A methionine near the end of a target helix sat at the heart of the site, where three consecutive CDR1 residues of the starting nanobody met it. The target was a winged helix-turn-helix domain-containing protein from Cyanophyceae.

Target sequence: MAGVYKIEISESEAKLKELLRKEKTGSGKERIQVLYLLKTKKAKTVTEAAEMLGRNRVTVQDWLGKYRQGGLEKLLSKKVSTGRPRKVPQWAEKALEKR

Starting nanobody: QVQLVESGGGVVQPGRSLRLSCAASGFTFSLYAMGWYRQAPGKQRELVASILNILGLTNYADSVKGRFTISRDNSKNTMYLQMNSLKPEDTAVYYCAKIRNRDKNDADYWGQGTQVTVSS

All structures and binding effects described here were computed, and none was measured. Numbering is sequential along each chain and follows no antibody scheme. Residues belong to the binder unless marked as the target's.

Round 1 tested L31V/I54Y/R100Q/R102Q on the starting design. L31 had rested on target M52, I54 had lain against target Y36 and K42, and R100 had grazed target G54 and R55. R102 had formed a salt bridge with target E30 and a backbone hydrogen bond with target G54. The variant showed a loss of predicted affinity and was dropped. It could not be placed reliably on the target. Removing the salt bridge was one plausible cause among four simultaneous changes.

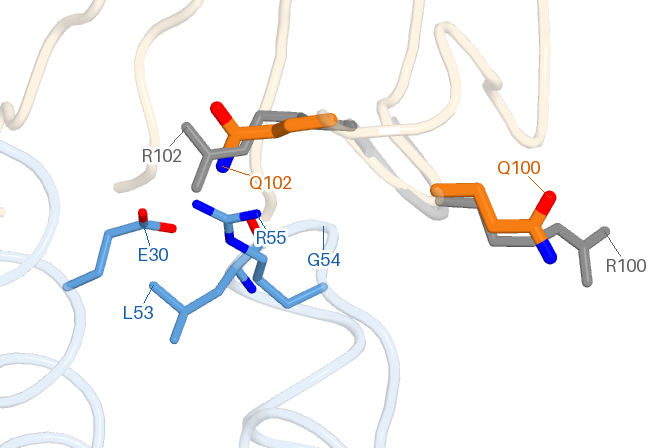
R102Q and R100Q laid onto the earlier pose near target E30, G54 and R55, with old side chains gray, new ones orange and target residues blue. Throughout, dashed lines are the polar contacts of just the one model drawn; the text goes by what most predictions agree on, which may be fewer bonds.

Round 2 tested L52D, replacing a CDR2 leucine that lay against target E30 and L53. The substitution weakened predicted binding, and no dependable pose emerged. A carboxylate was probably ill suited to a spot between a glutamate and a leucine.

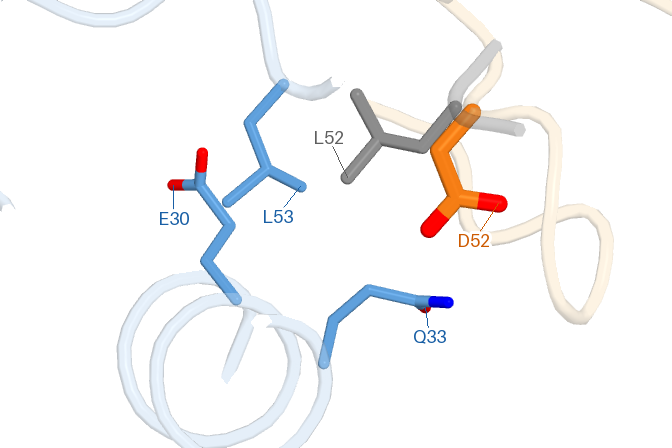
L52D laid onto the earlier pose, with target E30, Q33 and L53.

Round 3 tested N53P/L57I in CDR2. N53 had hydrogen-bonded to target Q33, and L57 had touched target K29 and Q33. Following these substitutions, the nanobody was predicted to bind more strongly and became the current lead. P53 kept a bond to target Q33 through its backbone and added packing against target M52, while I57 retained target K29. R100 gained a backbone bond to target R55, and L52 lost contact with target E30. Proline may have stiffened the loop, but its effect was not isolated.

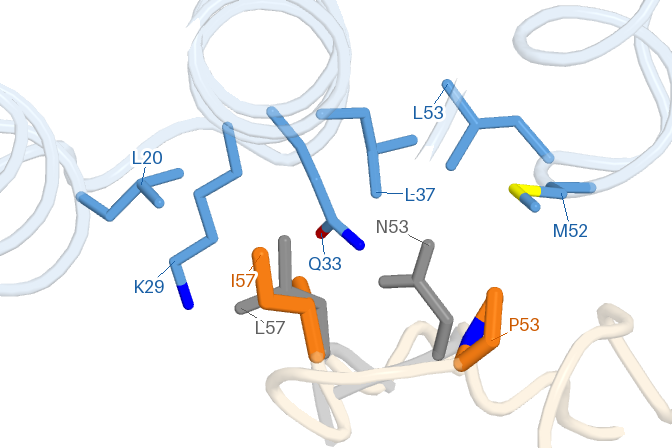
N53P and L57I with target K29, Q33, M52 and L53.

Round 4 tested A33M in CDR1, where alanine had bonded backbone to backbone with target M52 and touched target L53. According to the prediction, A33M made the binder worse at holding the target. The variant had no reliable pose, so contacts could not explain the loss.

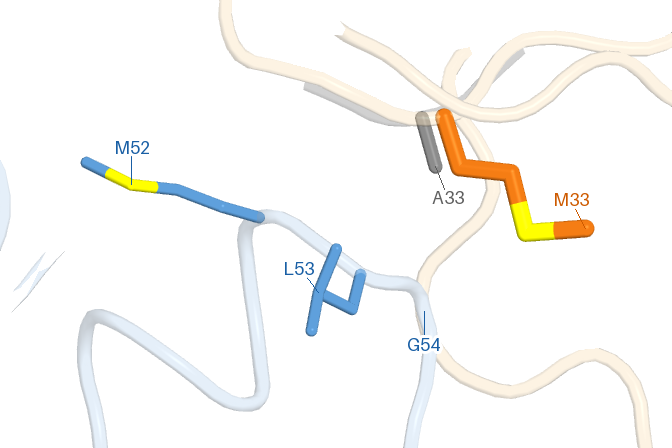
A33M with target M52, L53 and G54.

Round 5 tested Y32F/R102P/D103E. Y32 had leaned on target E51 and M52. In CDR3, R102 had engaged target E30 and the backbone of target L53 and G54, and D103 had paired with target R55. After these substitutions, the binder was expected to hold on more loosely than the current lead. Its placement was uncertain. Proline lacks both arginine's charge and a backbone NH, which made R102P a reasonable but unproven suspect.

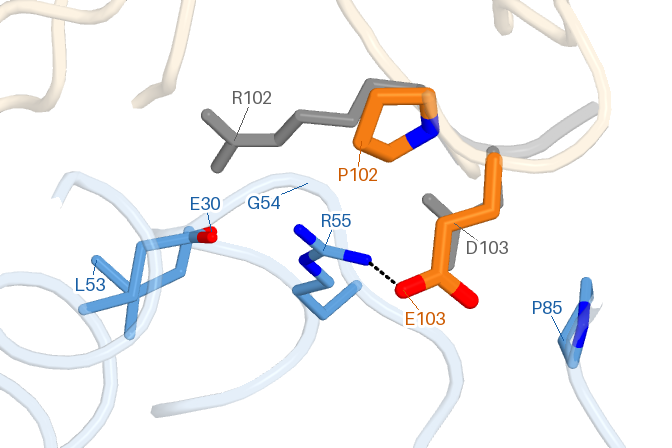
R102P and D103E with target E30, L53, G54 and R55.

Round 6 tested A33V/I57N, altering the alanine beside target M52 and L53 and the isoleucine on target K29. The variant's computed binding was judged about equivalent to that of the current lead, which was retained. V33 kept the alanine's contacts, and N57 added a hydrogen bond to target Q33. The pose shifted, with L31 replacing I54 against target K42 among other exchanges, so gains and losses may have cancelled.

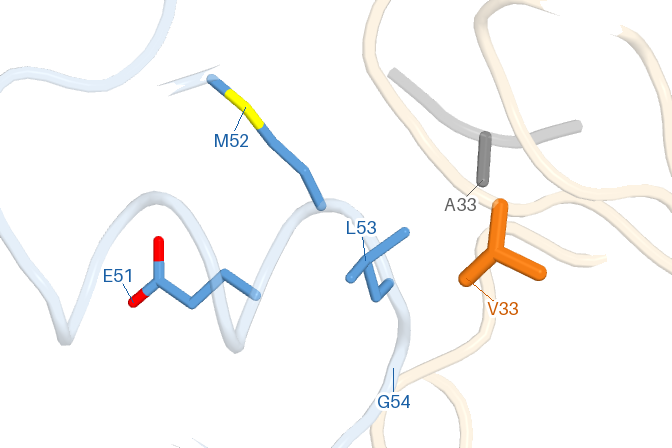
A33V with target E51, M52, L53 and G54.

Round 7 tested A33M/L55V/N105G/D108T. A33 still adjoined target M52 and L53, L55 touched target L20, and N105 and D108 in CDR3 made no lasting contact. The result was a gain in predicted affinity, and all four substitutions were carried forward. M33 preserved the alanine's contacts, and V55 reached target Q33 as well as L20. Elsewhere, L31 met target K42 and R100 lost its backbone bond. Since A33M alone had been unfavorable, the accompanying changes apparently either accommodated the methionine or outweighed its cost.

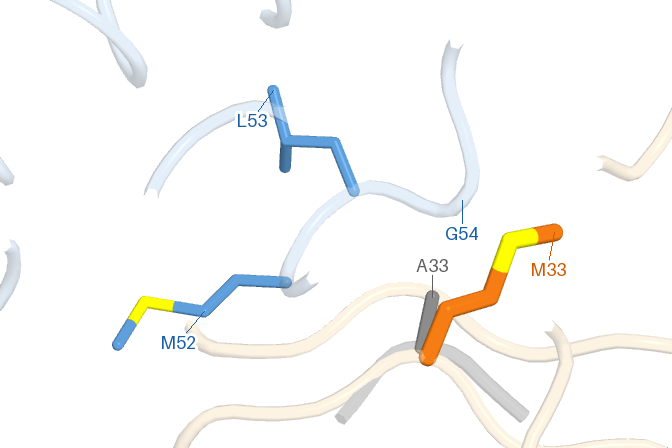
A33M beside target M52, L53 and G54.

Round 8 tested R102S. The arginine had bridged to target E30, bonded to the backbone of target L53 and G54, and lain against the like-charged target R55. R102S weakened modelled binding. Serine kept only the backbone bond to target G54, and P53 lost its bond to target Q33. The arginine's reach and charge thus seemed worth more than any repulsion from target R55.

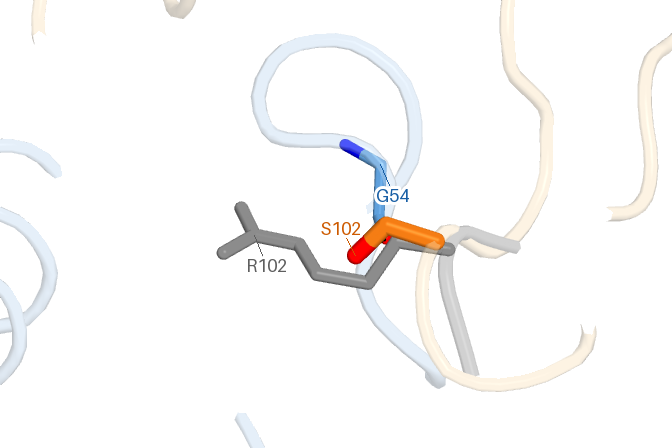
R102S with target G54, the old binder laid onto the new pose.

Round 9 tested L52G/I54L/I99V. L52 had contacted target E30 and L53, I54 had covered target Q33, Y36 and L37, and I99 had only skimmed target E51 and G54. Following these substitutions, the nanobody bound more strongly in the prediction and became the current lead. G52 made no steady contact, while L54 and V99 kept their predecessors' partners. M33 gained packing on target G54 and P53 on target M52, although P53 and R102 each gave up a hydrogen bond. Glycine may have let the neighbouring residues settle without introducing the charge that aspartate had brought.

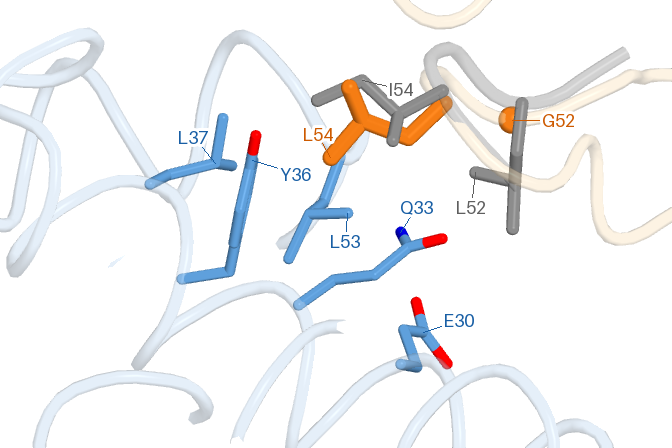
I54L and L52G with target E30, Q33, Y36, L37 and L53.

Round 10 tested M33A/L54I/I57R/R100L. M33 had engaged target M52, L53 and G54, and L54 had covered target Q33, Y36 and L37. I57 had rested on target G26 and K29, while R100 had brushed target G54 and R55. According to the prediction, the set made the binder far worse at holding the target. A33 kept only its backbone bond, I54 moved to target G26, K29 and E30, and R57 formed a salt bridge with target E30 close to target R55. The new ion pair apparently could not repay the lost hydrophobic packing.

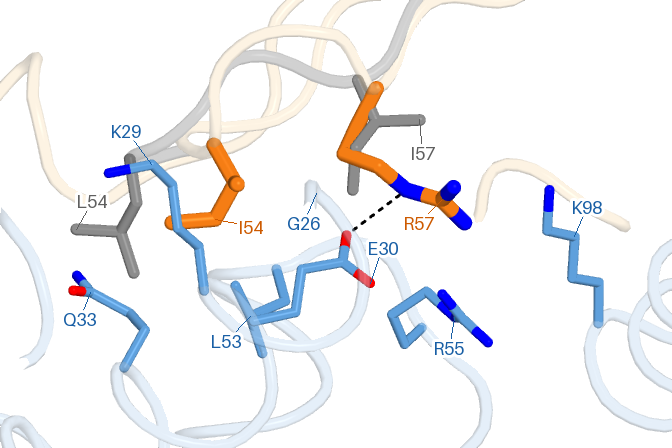
I57R and L54I with target G26, K29, E30 and R55, the old binder laid onto the new pose.

Round 11 tested L54E/I57R, replacing the leucine on target Q33, Y36 and L37 and the isoleucine on target G26 and K29. Afterwards, the modelled binder held on far more loosely than the current lead. The pose shifted, leaving E54 scarcely in reach of target Q33 and R57 of target G26. This face of the target appeared to prefer nonpolar partners to charged ones.

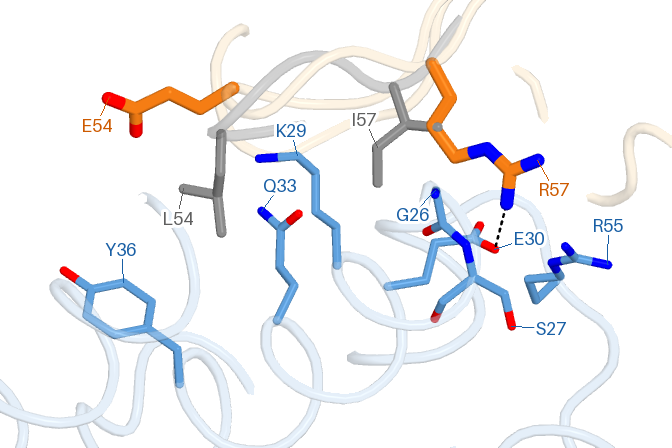
I57R and L54E with target G26, K29, Q33 and Y36.

Round 12 tested M33A/V99I/R100L. M33 had lain along target M52, L53 and G54, whereas V99 and R100 had made only glancing contacts around target G54. Against the current lead, predicted binding was judged far worse. A33 no longer reached target G54, and L54 lost target Q33 and L37, although P53 and R102 regained hydrogen bonds. The reduced packing may have mattered more than the recovered bonds.

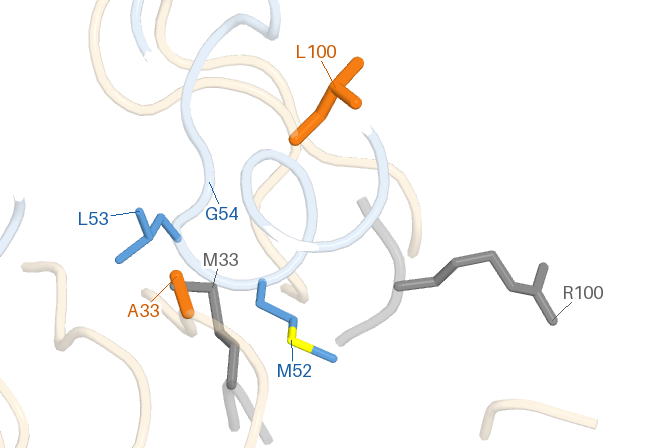
M33A and R100L with target M52, L53 and G54.

Round 13 tested M33A/I57S/R100L, changing the same methionine and arginine together with the isoleucine on target G26 and K29. The variant showed a large loss of predicted affinity. A33 lost target G54, S57 lost target K29, and L54 lost target Q33. Smaller side chains probably left the surface less well covered. However, M33A had always come with R100L, so their contributions could not be separated.

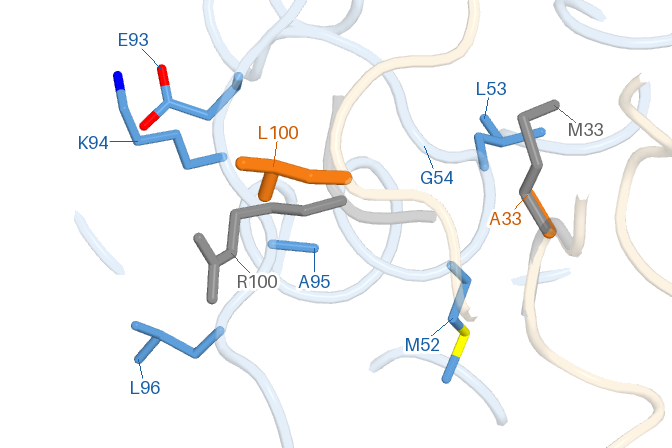
M33A and R100L with target M52, L53 and G54, the old binder laid onto the new pose.

Round 14 tested I57L, returning the position on target G26 and K29 to its original residue. I57L strengthened predicted binding and was carried forward. Leucine touched the same two residues, so the contacts offered no explanation. Its different branching may have fitted the remodelled loop better.

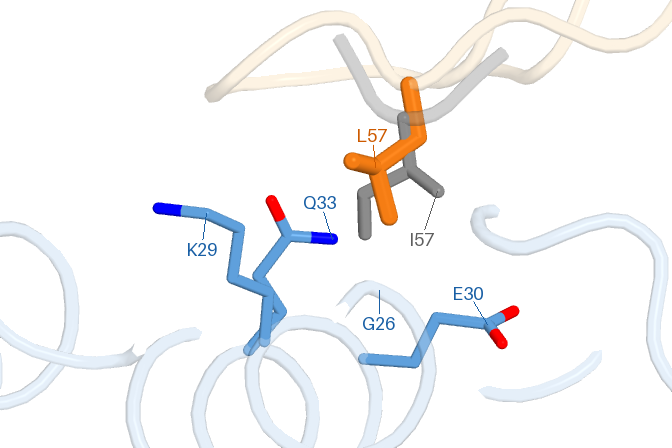
I57L with target G26, K29, E30 and Q33.

Round 15 tested M33L/L54R/V55T/R100Q. M33 had lain along target M52 to G54, and L54 on target Q33, Y36 and L37. V55 had touched target L20 and made a backbone hydrogen bond to target Q33, while R100 remained peripheral. Following these substitutions, the nanobody was predicted to bind far more weakly. No trustworthy pose was obtained. A charge at position 54 was a plausible liability, as in round 11, but was not tested alone.

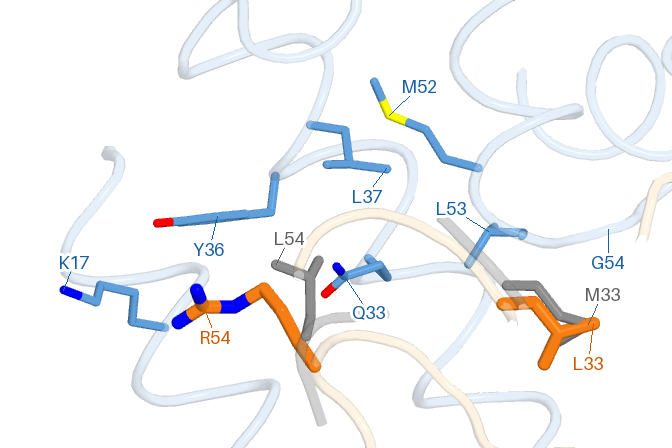
M33L and L54R with target Q33, Y36, L37, M52 and L53.

Round 16 tested L31Y in CDR1, where leucine had nestled against target K42 and M52. According to the prediction, L31Y made the binder much worse at holding the target. Tyrosine kept both partners, leaving the loss unexplained by contacts, although its broad ring may have fitted poorly.

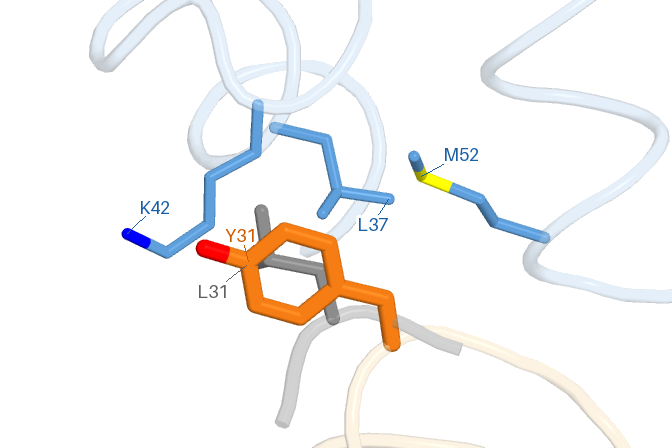
L31Y with target L37, K42 and M52.

Round 17 tested L31R at the same contact with target K42 and M52. After L31R, the binder was expected to hold on much more loosely than the current lead. Arginine still touched target M52, bonded to the backbone of target K42 and formed a salt bridge with target E48, but V55 lost its bond to target Q33. Together with round 16, this suggested that position 31 suited a compact aliphatic side chain better than a larger, more polar one.

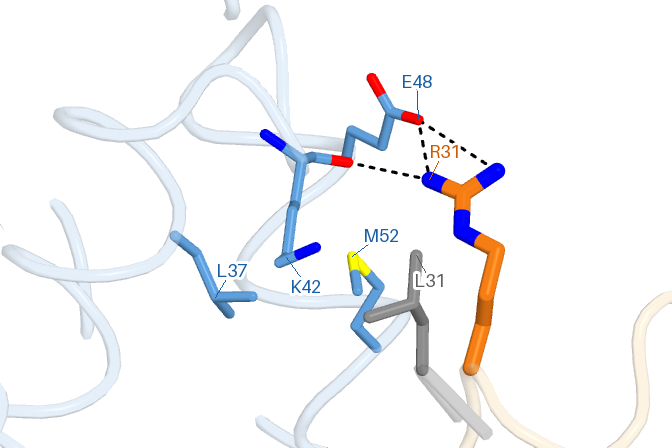
L31R with target L37, K42, E48 and M52.

The best design was the lead from round 14, which carried A33M/L52G/N53P/I54L/L55V/I99V/N105G/D108T. Its predicted binding was far better than that of the starting nanobody, and its interface was modelled with confidence.

Final sequence: QVQLVESGGGVVQPGRSLRLSCAASGFTFSLYMMGWYRQAPGKQRELVASIGPLVGLTNYADSVKGRFTISRDNSKNTMYLQMNSLKPEDTAVYYCAKVRNRDKGDATYWGQGTQVTVSS

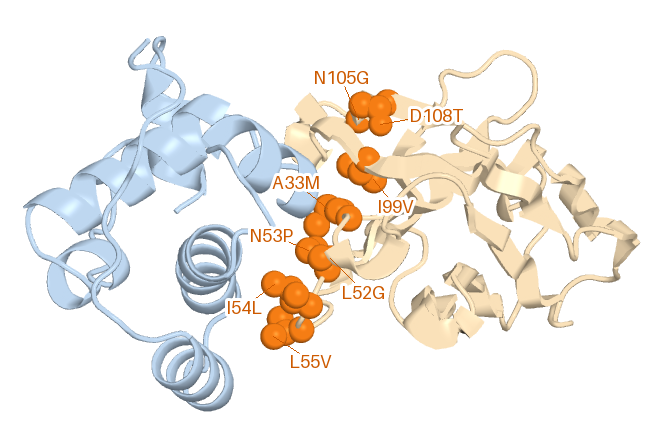
The final complex, with the target pale blue, the binder pale orange and side chains that differ from the start as orange spheres.

Overall, the predictions favored nonpolar packing from CDR1 and CDR2, flanked by charge pairs from CDR3. L31, Y32, M33 and P53 surrounded target M52, with a backbone hydrogen bond from position 33, where methionine was favored only alongside other substitutions. CDR2 fared best with aliphatic side chains: L54 on target Q33, Y36 and L37, V55 on target L20, and L57 on target G26 and K29. In CDR3, R102 paired with target E30 and bonded to the backbone of target G54, while D103 paired with target R55.

The predictions disfavored tyrosine or arginine at position 31, aspartate at 52 and removal of R102. They also disfavored every combination that put a charge at 54 or 57 or that replaced M33 or R100. An added salt bridge or hydrogen bond was no guarantee of better predicted binding when it displaced a well-fitting aliphatic side chain.